# A minibinder against ScpB, one step at a time

The starting design was a helical minibinder of 74 residues, modelled with its fourth helix lying along the target, the SMC-Scp complex subunit ScpB from the Parcubacteria group.

Target sequence: MPHADHSKPTLSTRIEARLFSEGASITLSRMEKMLDVSRTELDEGLAALGDRLAGSGMVLVRTETEAALAVSASCSRELEESYAAELERDIGDAGLEVLSIVLYRGPSTRTEIDYIRGVNSSSTMRTLLQRGLIERTNNPKDAREYLYRPTTDLLAHLGATRAENLPEHATIVAELAAFERENSAFTHNKHDGNSGEQSEPV

Starting binder: MSDDESRERLIERAREVLGDDFDDVDVDGPEAIFDSIRDVMRRRRDDGDTRNAFPLLILYFQALLVALLSRRRR

Predicted structure:
């Protein structure tokens, strides 16, 4: 125990060094390979790194697929100002609608985004992809569609280590879920029980 | 209703984030609230006013989503 490994850095330290050296996000899969660890080991190392960075000028930002180091929100006021101005100018109201959905609903298919917006989102999503504000990944539940999600760069500029930490996140997630349930229930017009005795509390 | 609850929560958040600029917010419906918040954000940008820039961006996202969902339900 004492002397066998004191010259070898901990996993969280190795993760920190790789993220700093990269200067950008690294996918979790690539980190597994680079560090020769399992996903479970990687998650533990990322959690330990996040805990160790708490209160410092840097934070760990992650999505389901990537991780990055970023300047903490308390230290990045000037950066936030510049990014907010560029964001509004660059992507317009349609872009902000899509971005809000992926930030608050989480990973979403194009069909789900179009459903919530009530309009076609393909050109808007292309713009967001090109600007690095969202990314797409294969959908494990349906290979015919991609999942779209915010990038770690976007989360860092919003001052969040994860989307779930954004203000009002739980409230807006609940509102989106209620919207989707109301329309899905009406469209299908049934419970699997199909009885006429259903009560429908609001 | 759910729309009324979302509007009320949005108004309370806007009051917290905008401070005195909340006097400029038209609270007659989610679209009016969103338009007012957008106007405050643009004015602060043009004036170089950096007060609460990050919370303001998040409020803007919230307002836009509430307006979108309200429009979809009508």
């Amino acid at each position: 125990m004492p002397h066998a490994d004191h010259s070898k850095p901990t996993l969280s330290t190795r993760i920190e060094a790789r993220l700093f050296s990269e200067g950008a996000s690294i996918t979790l899969s690539r980190m597994e390979k680079m560090l020769d660890v399992s996903r479970t080991e990687l998650d533990e190392g990322l959690a330990a790194l996040g805990d160790r960075l708490a209160g410092s000028g840097m934070v760990l930002v992650r999505t389901e697929t990537e991780a990055a180091l970023a300047v903490s929100a308390s230290c990045s006021r000037e950066l936030e100002e510049s990014y907010a101005a560029e964001l509004e100018r660059d992507i317009g109201d349609a872009g902000l609608e899509v971005l809000s959905i992926v930030l608050y609903r989480g990973p979403s298919t194009r069909t789900e985004i179009d459903y919530i917006r009530g309009v076609n989102s393909s050109s808007t999503m292309r713009t967001l992809l090109q600007r690095g504000l969202i990314e797409r990944t294969n959908n494990p539940k349906d290979a015919r569609e991609y999942l779209y999600r915010p990038t770690t760069d976007l989360l860092a500029h919003l001052g969040a280590t994860r989307a779930e930490n954004l203000p009002e996140h739980a409230t807006i997630v609940a509102e989106l879920a209620a919207f989707e349930r109301e329309n899905s229930a009406f469209t299908h017009n049934k419970h699997d029980g199909n009885s006429g005795e259903q009560s429908e509390p609001v | 209703m759910s729309d009324d609850e979302s509007r009320e929560r949005l108004i309370e958040r806007a009051r917290e984030v905008l401070g005195d600029d909340f006097d400029d917010v038209d609270v007659d419906g989610p679209e009016a609230i969103f338009d007012s918040i957008r106007d405050v954000m643009r004015r602060r940008r043009d004036d170089g006013d950096t007060r609460n820039a990050f919370p303001l961006l998040i409020l803007y996202f919230q307002a836009l989503l509430v307006a979108l969902l309200s429009r979809r339900r009508r």

The binder's F54, L57, F61, L64 and L65 faced a largely hydrophobic stretch of the target that included L96, L99, L103, L158 and I172. At the helix's end, the binder's R71, R72 and R73 met acidic side chains and backbone groups, while helices 1 and 3 added flanking contacts. No binding was measured; every structure and outcome here is a computed prediction.

A script chose the mutations, applying each step to the running best, initially the starting design. Mutated positions always belong to the binder.

## The end of helix 4

Step 1 combined R72K and R73M. R72 had hydrogen-bonded to the backbone of the target's Y115 and I116 and lain against I116, G118 and F179. R73 had formed salt bridges with the target's E175 and E182 and touched F179. The variant was predicted to be less able to bind, and was dropped. No reliable pose emerged. Lysine offers fewer hydrogen-bond donors than arginine and methionine has no charge, so either mutation could have been responsible.

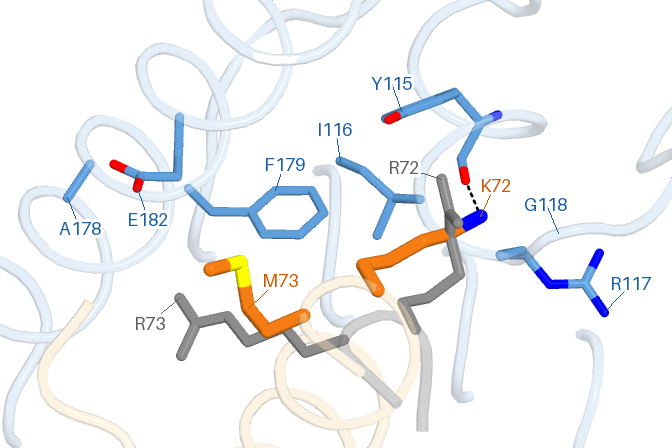
R72K and R73M near the target's Y115, I116, F179 and E182, with old side chains gray, new ones orange and target residues blue. Only one of the repeated predictions is pictured each time, with dashes for its possible hydrogen bonds; the description keeps to bonds found in a majority of the models.

Step 2 tried R72E alone, replacing the same backbone-binding arginine. Interaction with the target was expected to be disfavoured, and the complex could not be placed with confidence. Glutamate cannot donate hydrogen bonds to backbone carbonyls, and its charge probably suited this acidic neighbourhood poorly.

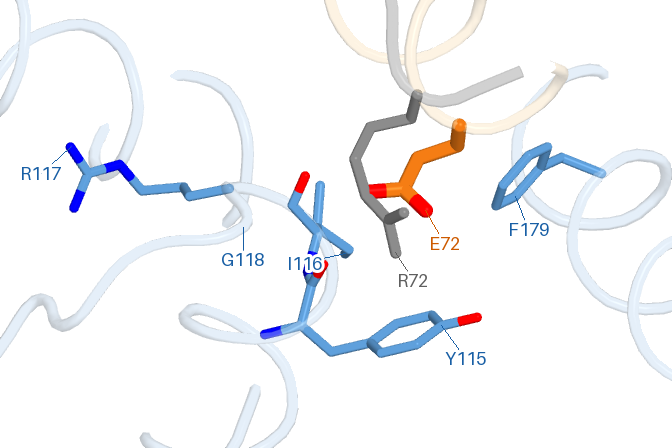
R72E beside the target's Y115 to G118 and F179.

Step 3 made L68D, where leucine had rested against the target's E97 and R117. Against the running best, the variant lost on predicted affinity. Its pose was uncertain, but a likely cost was trading a greasy side chain for a short, negative one beside E97.

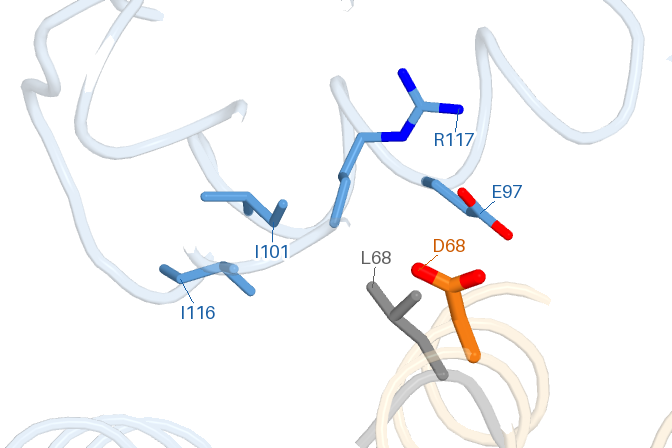
L68D laid onto the earlier pose, with the target's E97, I101, I116 and R117.

## The first half of helix 4 and the flanks

Step 4 made A53R at an alanine that had touched the target's E81. Modelled binding was essentially indistinguishable from that of the running best, which stayed in place. The arginine hydrogen-bonded to the backbone of E81 and contacted E81 and A84. Such contacts at an edge may barely repay the cost of ordering a long side chain.

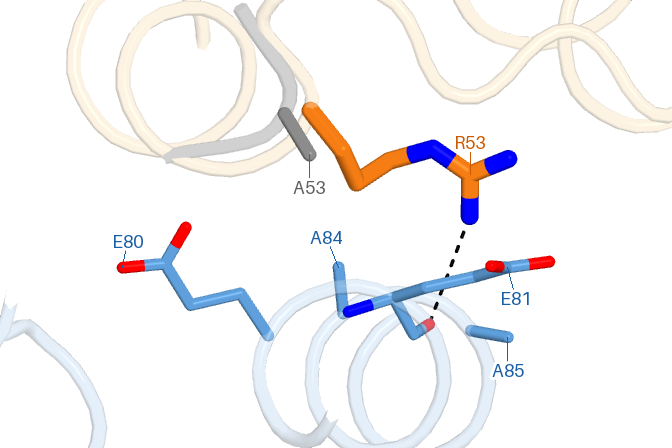
A53R near the target's E80, E81, A84 and A85.

Step 5 made I58Q, where isoleucine had leaned on the target's P167. Predicted binding far surpassed that of the running best, and the mutation was carried forward. Glutamine kept the P167 contact, added L166 and hydrogen-bonded to the backbone of the target's L158. Elsewhere, the binder's A53, L65 and L68 gained contacts with the target's E80, S100 and I101, respectively. An amide of this length apparently satisfied a backbone group that isoleucine could not, perhaps seating the whole helix better.

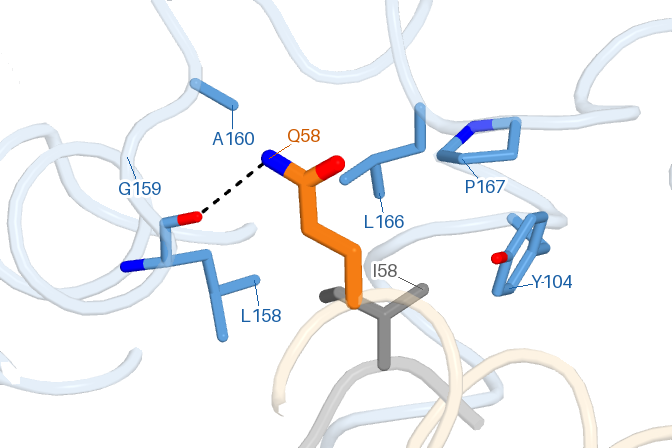
I58Q among the target's L158, G159, L166 and P167.

Step 6 made M1Y at the binder's N-terminus, which had only grazed the target's E175. The variant was predicted to be about as able to bind as before, and was not kept. Tyrosine found no lasting contact, suggesting that this terminus contributed little.

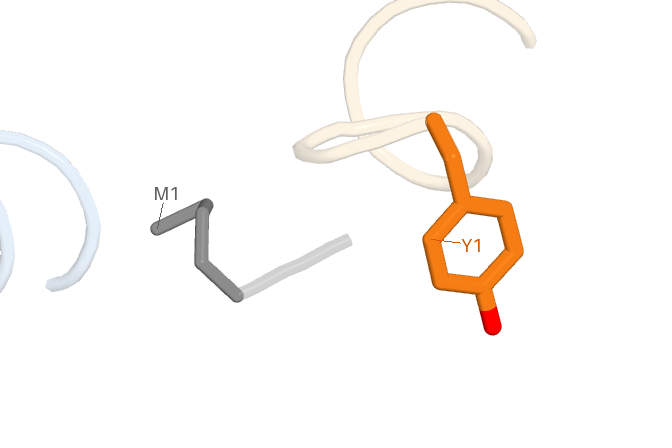
M1Y, with the old binder laid onto the new pose and no target residue close enough to draw.

Step 7 paired R44F with A53V. R44, in helix 3, had brushed the target's E81, and A53 now sat against E80. The model strongly disfavoured interaction under these mutations and gave no dependable pose. Those light contacts did not explain so large a loss. Valine is a poorer helix former than alanine, and phenylalanine removed a positive charge near acidic residues, but neither was tested alone.

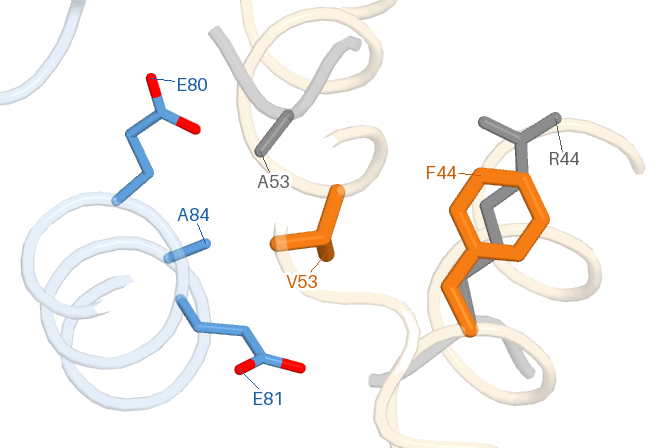
A53V and R44F laid onto the earlier pose, near the target's E80, E81 and A84.

Step 8 combined Q58R and Y60F. Q58 had held the target's L158 backbone and touched L166 and P167, while Y60 lay on the target's L96. The variant lost to the running best on predicted affinity. Yet R58 hydrogen-bonded to the backbone of both L158 and G159, and F60 still touched L96. Further away, the binder's T50, Q62 and L69 lost contact with the target's E81, I172 and E175, respectively. The pair may have shifted the helix, so that an extra local hydrogen bond brought no overall gain.

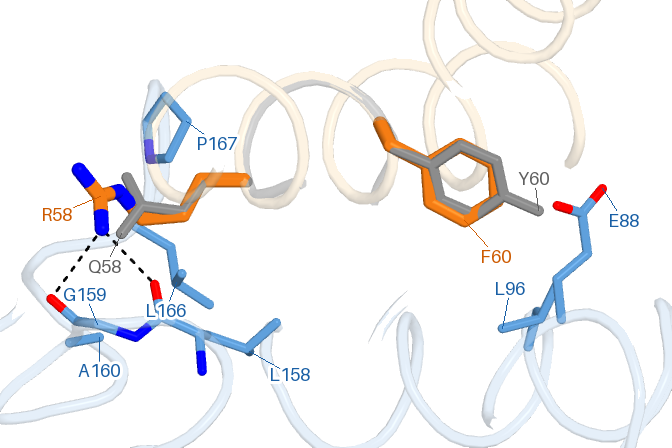
Q58R and Y60F, with the target's L96, L158, G159, L166 and P167.

## The terminal arginines and the middle of helix 4

Step 9 made R72V. In the running best, R72 still bonded to the backbone of the target's Y115 and I116, and lay against R117, G118 and F179. Computed binding was far inferior, with no trustworthy pose. Valine presumably lacked both the reach and the donors needed there.

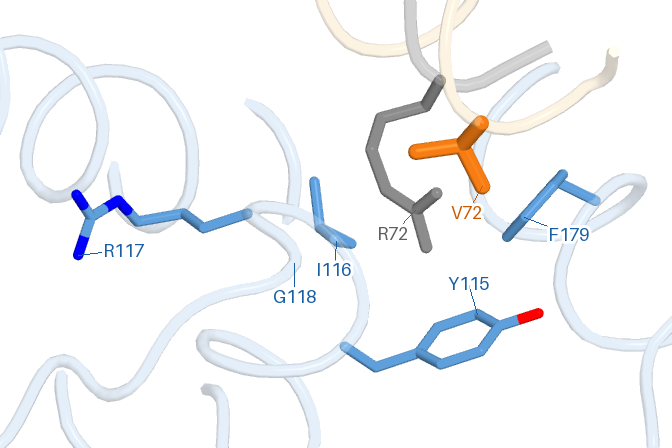
R72V beside the target's Y115 to G118 and F179.

Step 10 made R71Y at an arginine that had formed a salt bridge with the target's E97. Predicted binding trailed far behind that of the running best. The model did not settle on a pose, but neutral tyrosine cannot replace an ion pair, which suggested that the pairing mattered.

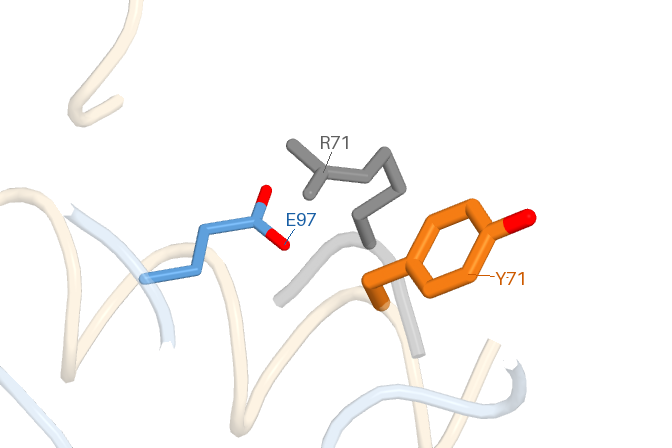
R71Y laid onto the earlier pose, with the target's E97.

Step 11 combined Q58R and Q62N. Q58 had bonded to the target's L158 backbone, and Q62 had contacted the target's E168 and I172. The variant was predicted to be much less able to bind, and its placement was uncertain. Arginine may have been too long at 58, or asparagine too short and too poor a helix former at 62. Both variants carrying Q58R fared worse, though neither isolated it.

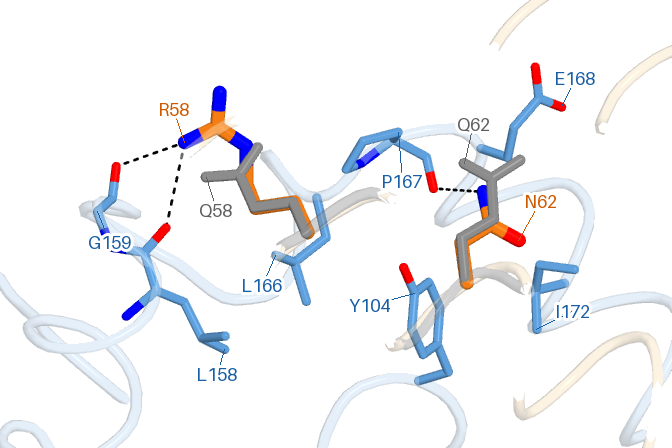
Q58R and Q62N near the target's L158, P167, E168 and I172.

Step 12 joined M1A to R72Y, replacing the methionine that skimmed the target's E175 and the arginine bonded to its Y115 and I116 backbone. Interaction was expected to be strongly disfavoured. A1 only grazed the target's E182. Y72 lay against I116, R117, G118 and F179, but hydrogen-bonded to the R117 backbone instead. The binder's R9 gained a salt bridge with the target's E175, while L69 lost touch with it. Given the earlier steps at both positions, R72Y was the likelier cause: filling the space apparently could not replace arginine's bonds and charge.

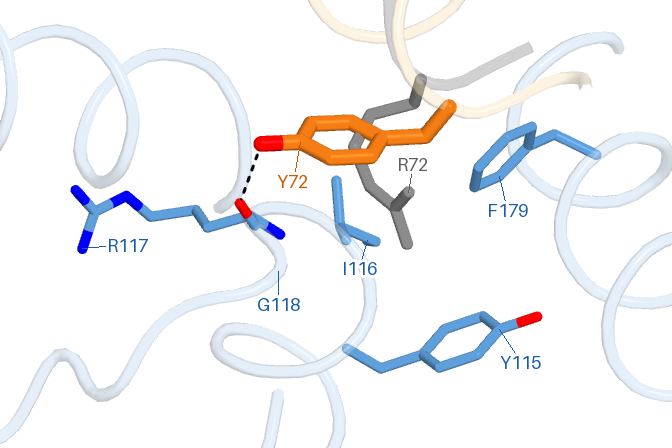
R72Y beside the target's Y115 to G118 and F179.

## The hydrophobic face and its borders

Step 13 made F54L. Phenylalanine had touched the target's A73, S76, E80, L158 and G159, and its backbone had hydrogen-bonded to E80. The variant roughly tied on predicted affinity and was not adopted. Leucine retained only the A73 contact, while the binder's R72 regained contact with the target's I116. The broad footprint of the ring was evidently dispensable, for reasons the contacts left unclear.

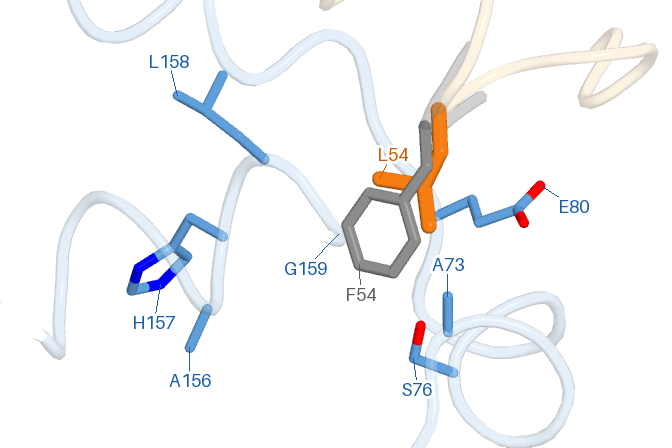
F54L near the target's A73, S76, E80, L158 and G159.

Step 14 made Q58G, at the glutamine that bonded to the target's L158 backbone and touched L166 and P167. Set against the running best, modelled binding was far inferior, and no reliable pose was found. Glycine removed the side chain behind those contacts and probably loosened the helix too.

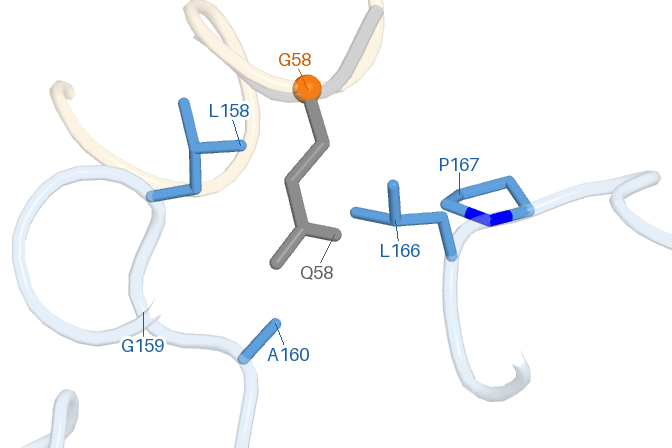
Q58G laid onto the earlier pose, with the target's L158 to A160, L166 and P167.

Step 15 made F61W. Phenylalanine had nestled among the target's L87, L96, L99, S100, L103 and L158. Predicted binding fell far short of the running best, without a convincing pose. The pocket was probably too snug for tryptophan's larger ring system.

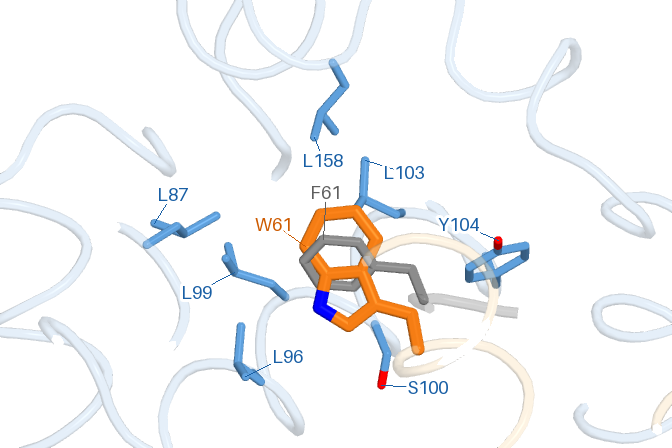
F61W among the target's L87, L96, L99, S100, L103 and L158.

Step 16 paired G48A with L68F. G48, in a loop, had made only glancing contact with the target's E81, while L68 rested on E97 and I101. The variant was predicted to be much less able to bind, and could not be placed confidently. Phenylalanine may have crowded the site, or alanine may have strained a turn that needed glycine.

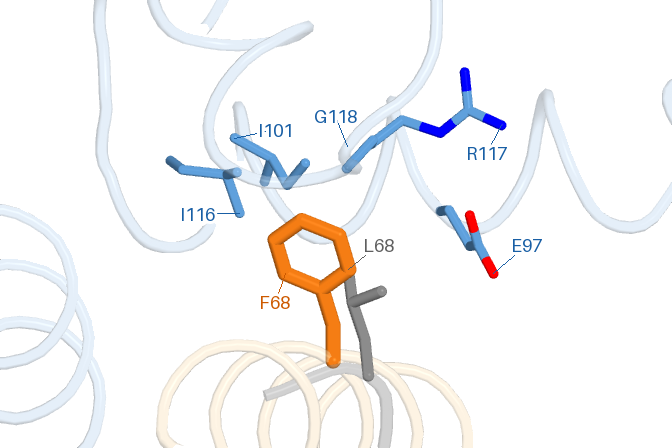
L68F laid onto the earlier pose, near the target's E97, I101, I116 and R117.

Step 17 combined T50D and L65I. T50, in the loop before helix 4, had touched the target's R77 and E81, and L65 had contacted S100, Y104, I172 and L176. Interaction was predicted to be favoured, and this variant became the running best. D50 made no persistent target contact, while I65 kept S100, Y104 and I172 and exchanged L176 for I101. The binder's L64 gained the target's S100, and Q62 lost E168 and I172. Isoleucine may have fitted more closely, or aspartate may have stabilised the start of the helix; the credit could not be divided.

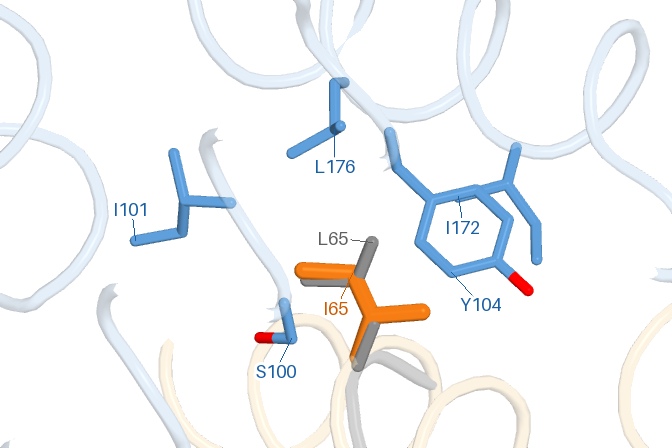
L65I among the target's S100, I101, Y104, I172 and L176.

Step 18 made R38N in helix 3. R38 had formed a salt bridge with the target's D93 in the starting design, but by now scarcely reached it. Predicted binding resembled that of the running best, which was retained. N38 only brushed the target's E88, and the binder's V66 picked up the target's I172. There was probably little left to lose at position 38.

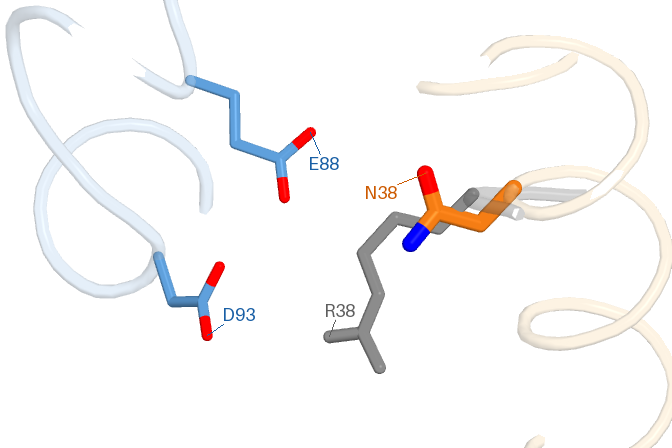
R38N near the target's E88 and D93.

## The interface as a whole

The best design overall came from step 17 and carried T50D, I58Q and L65I. It was predicted to bind far better than the starting design, with a confidently modelled interface.

Final binder: MSDDESRERLIERAREVLGDDFDDVDVDGPEAIFDSIRDVMRRRRDDGDDRNAFPLLQLYFQALIVALLSRRRR

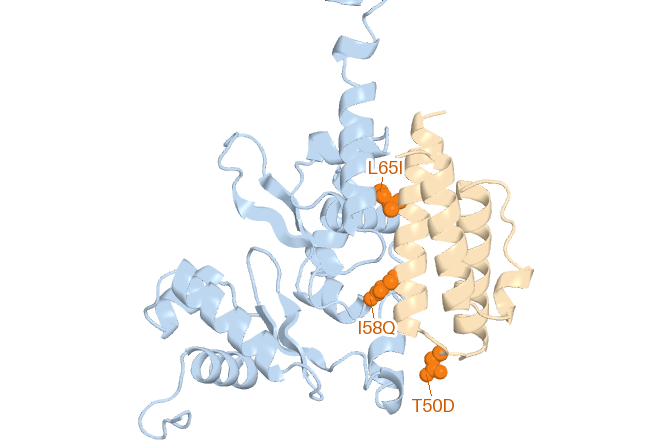
The final complex, with the target pale blue, the binder pale orange and the side chains that differ from the start as orange spheres.

The predictions favoured a hydrophobic helix face held by specific polar contacts. At its centre, the target's leucine-rich pocket preferred phenylalanine to tryptophan at binder position 61. Medium-sized aliphatic side chains, the binder's L57, L64, I65, L68 and L69, covered the surrounding surface. Aspartate at 68 was disfavoured, and phenylalanine there was suspect.

The clearest gain came from glutamine at binder position 58, which reached the target's L158 backbone. Isoleucine and glycine did much worse, and arginine appeared only in poorer variants. The model also favoured arginine at 71, paired with the target's E97, and at 72, bonded to the target's Y115 and I116 backbone. Every variant that replaced either lost ground, so swapping them for acidic, short or aromatic side chains looked costly.

Binder positions 1, 38, 53 and 54 each tolerated a single mutation without benefit. The predictions thus favoured preserving the central fit and these polar anchors over adding bulk or extra contacts at the edges.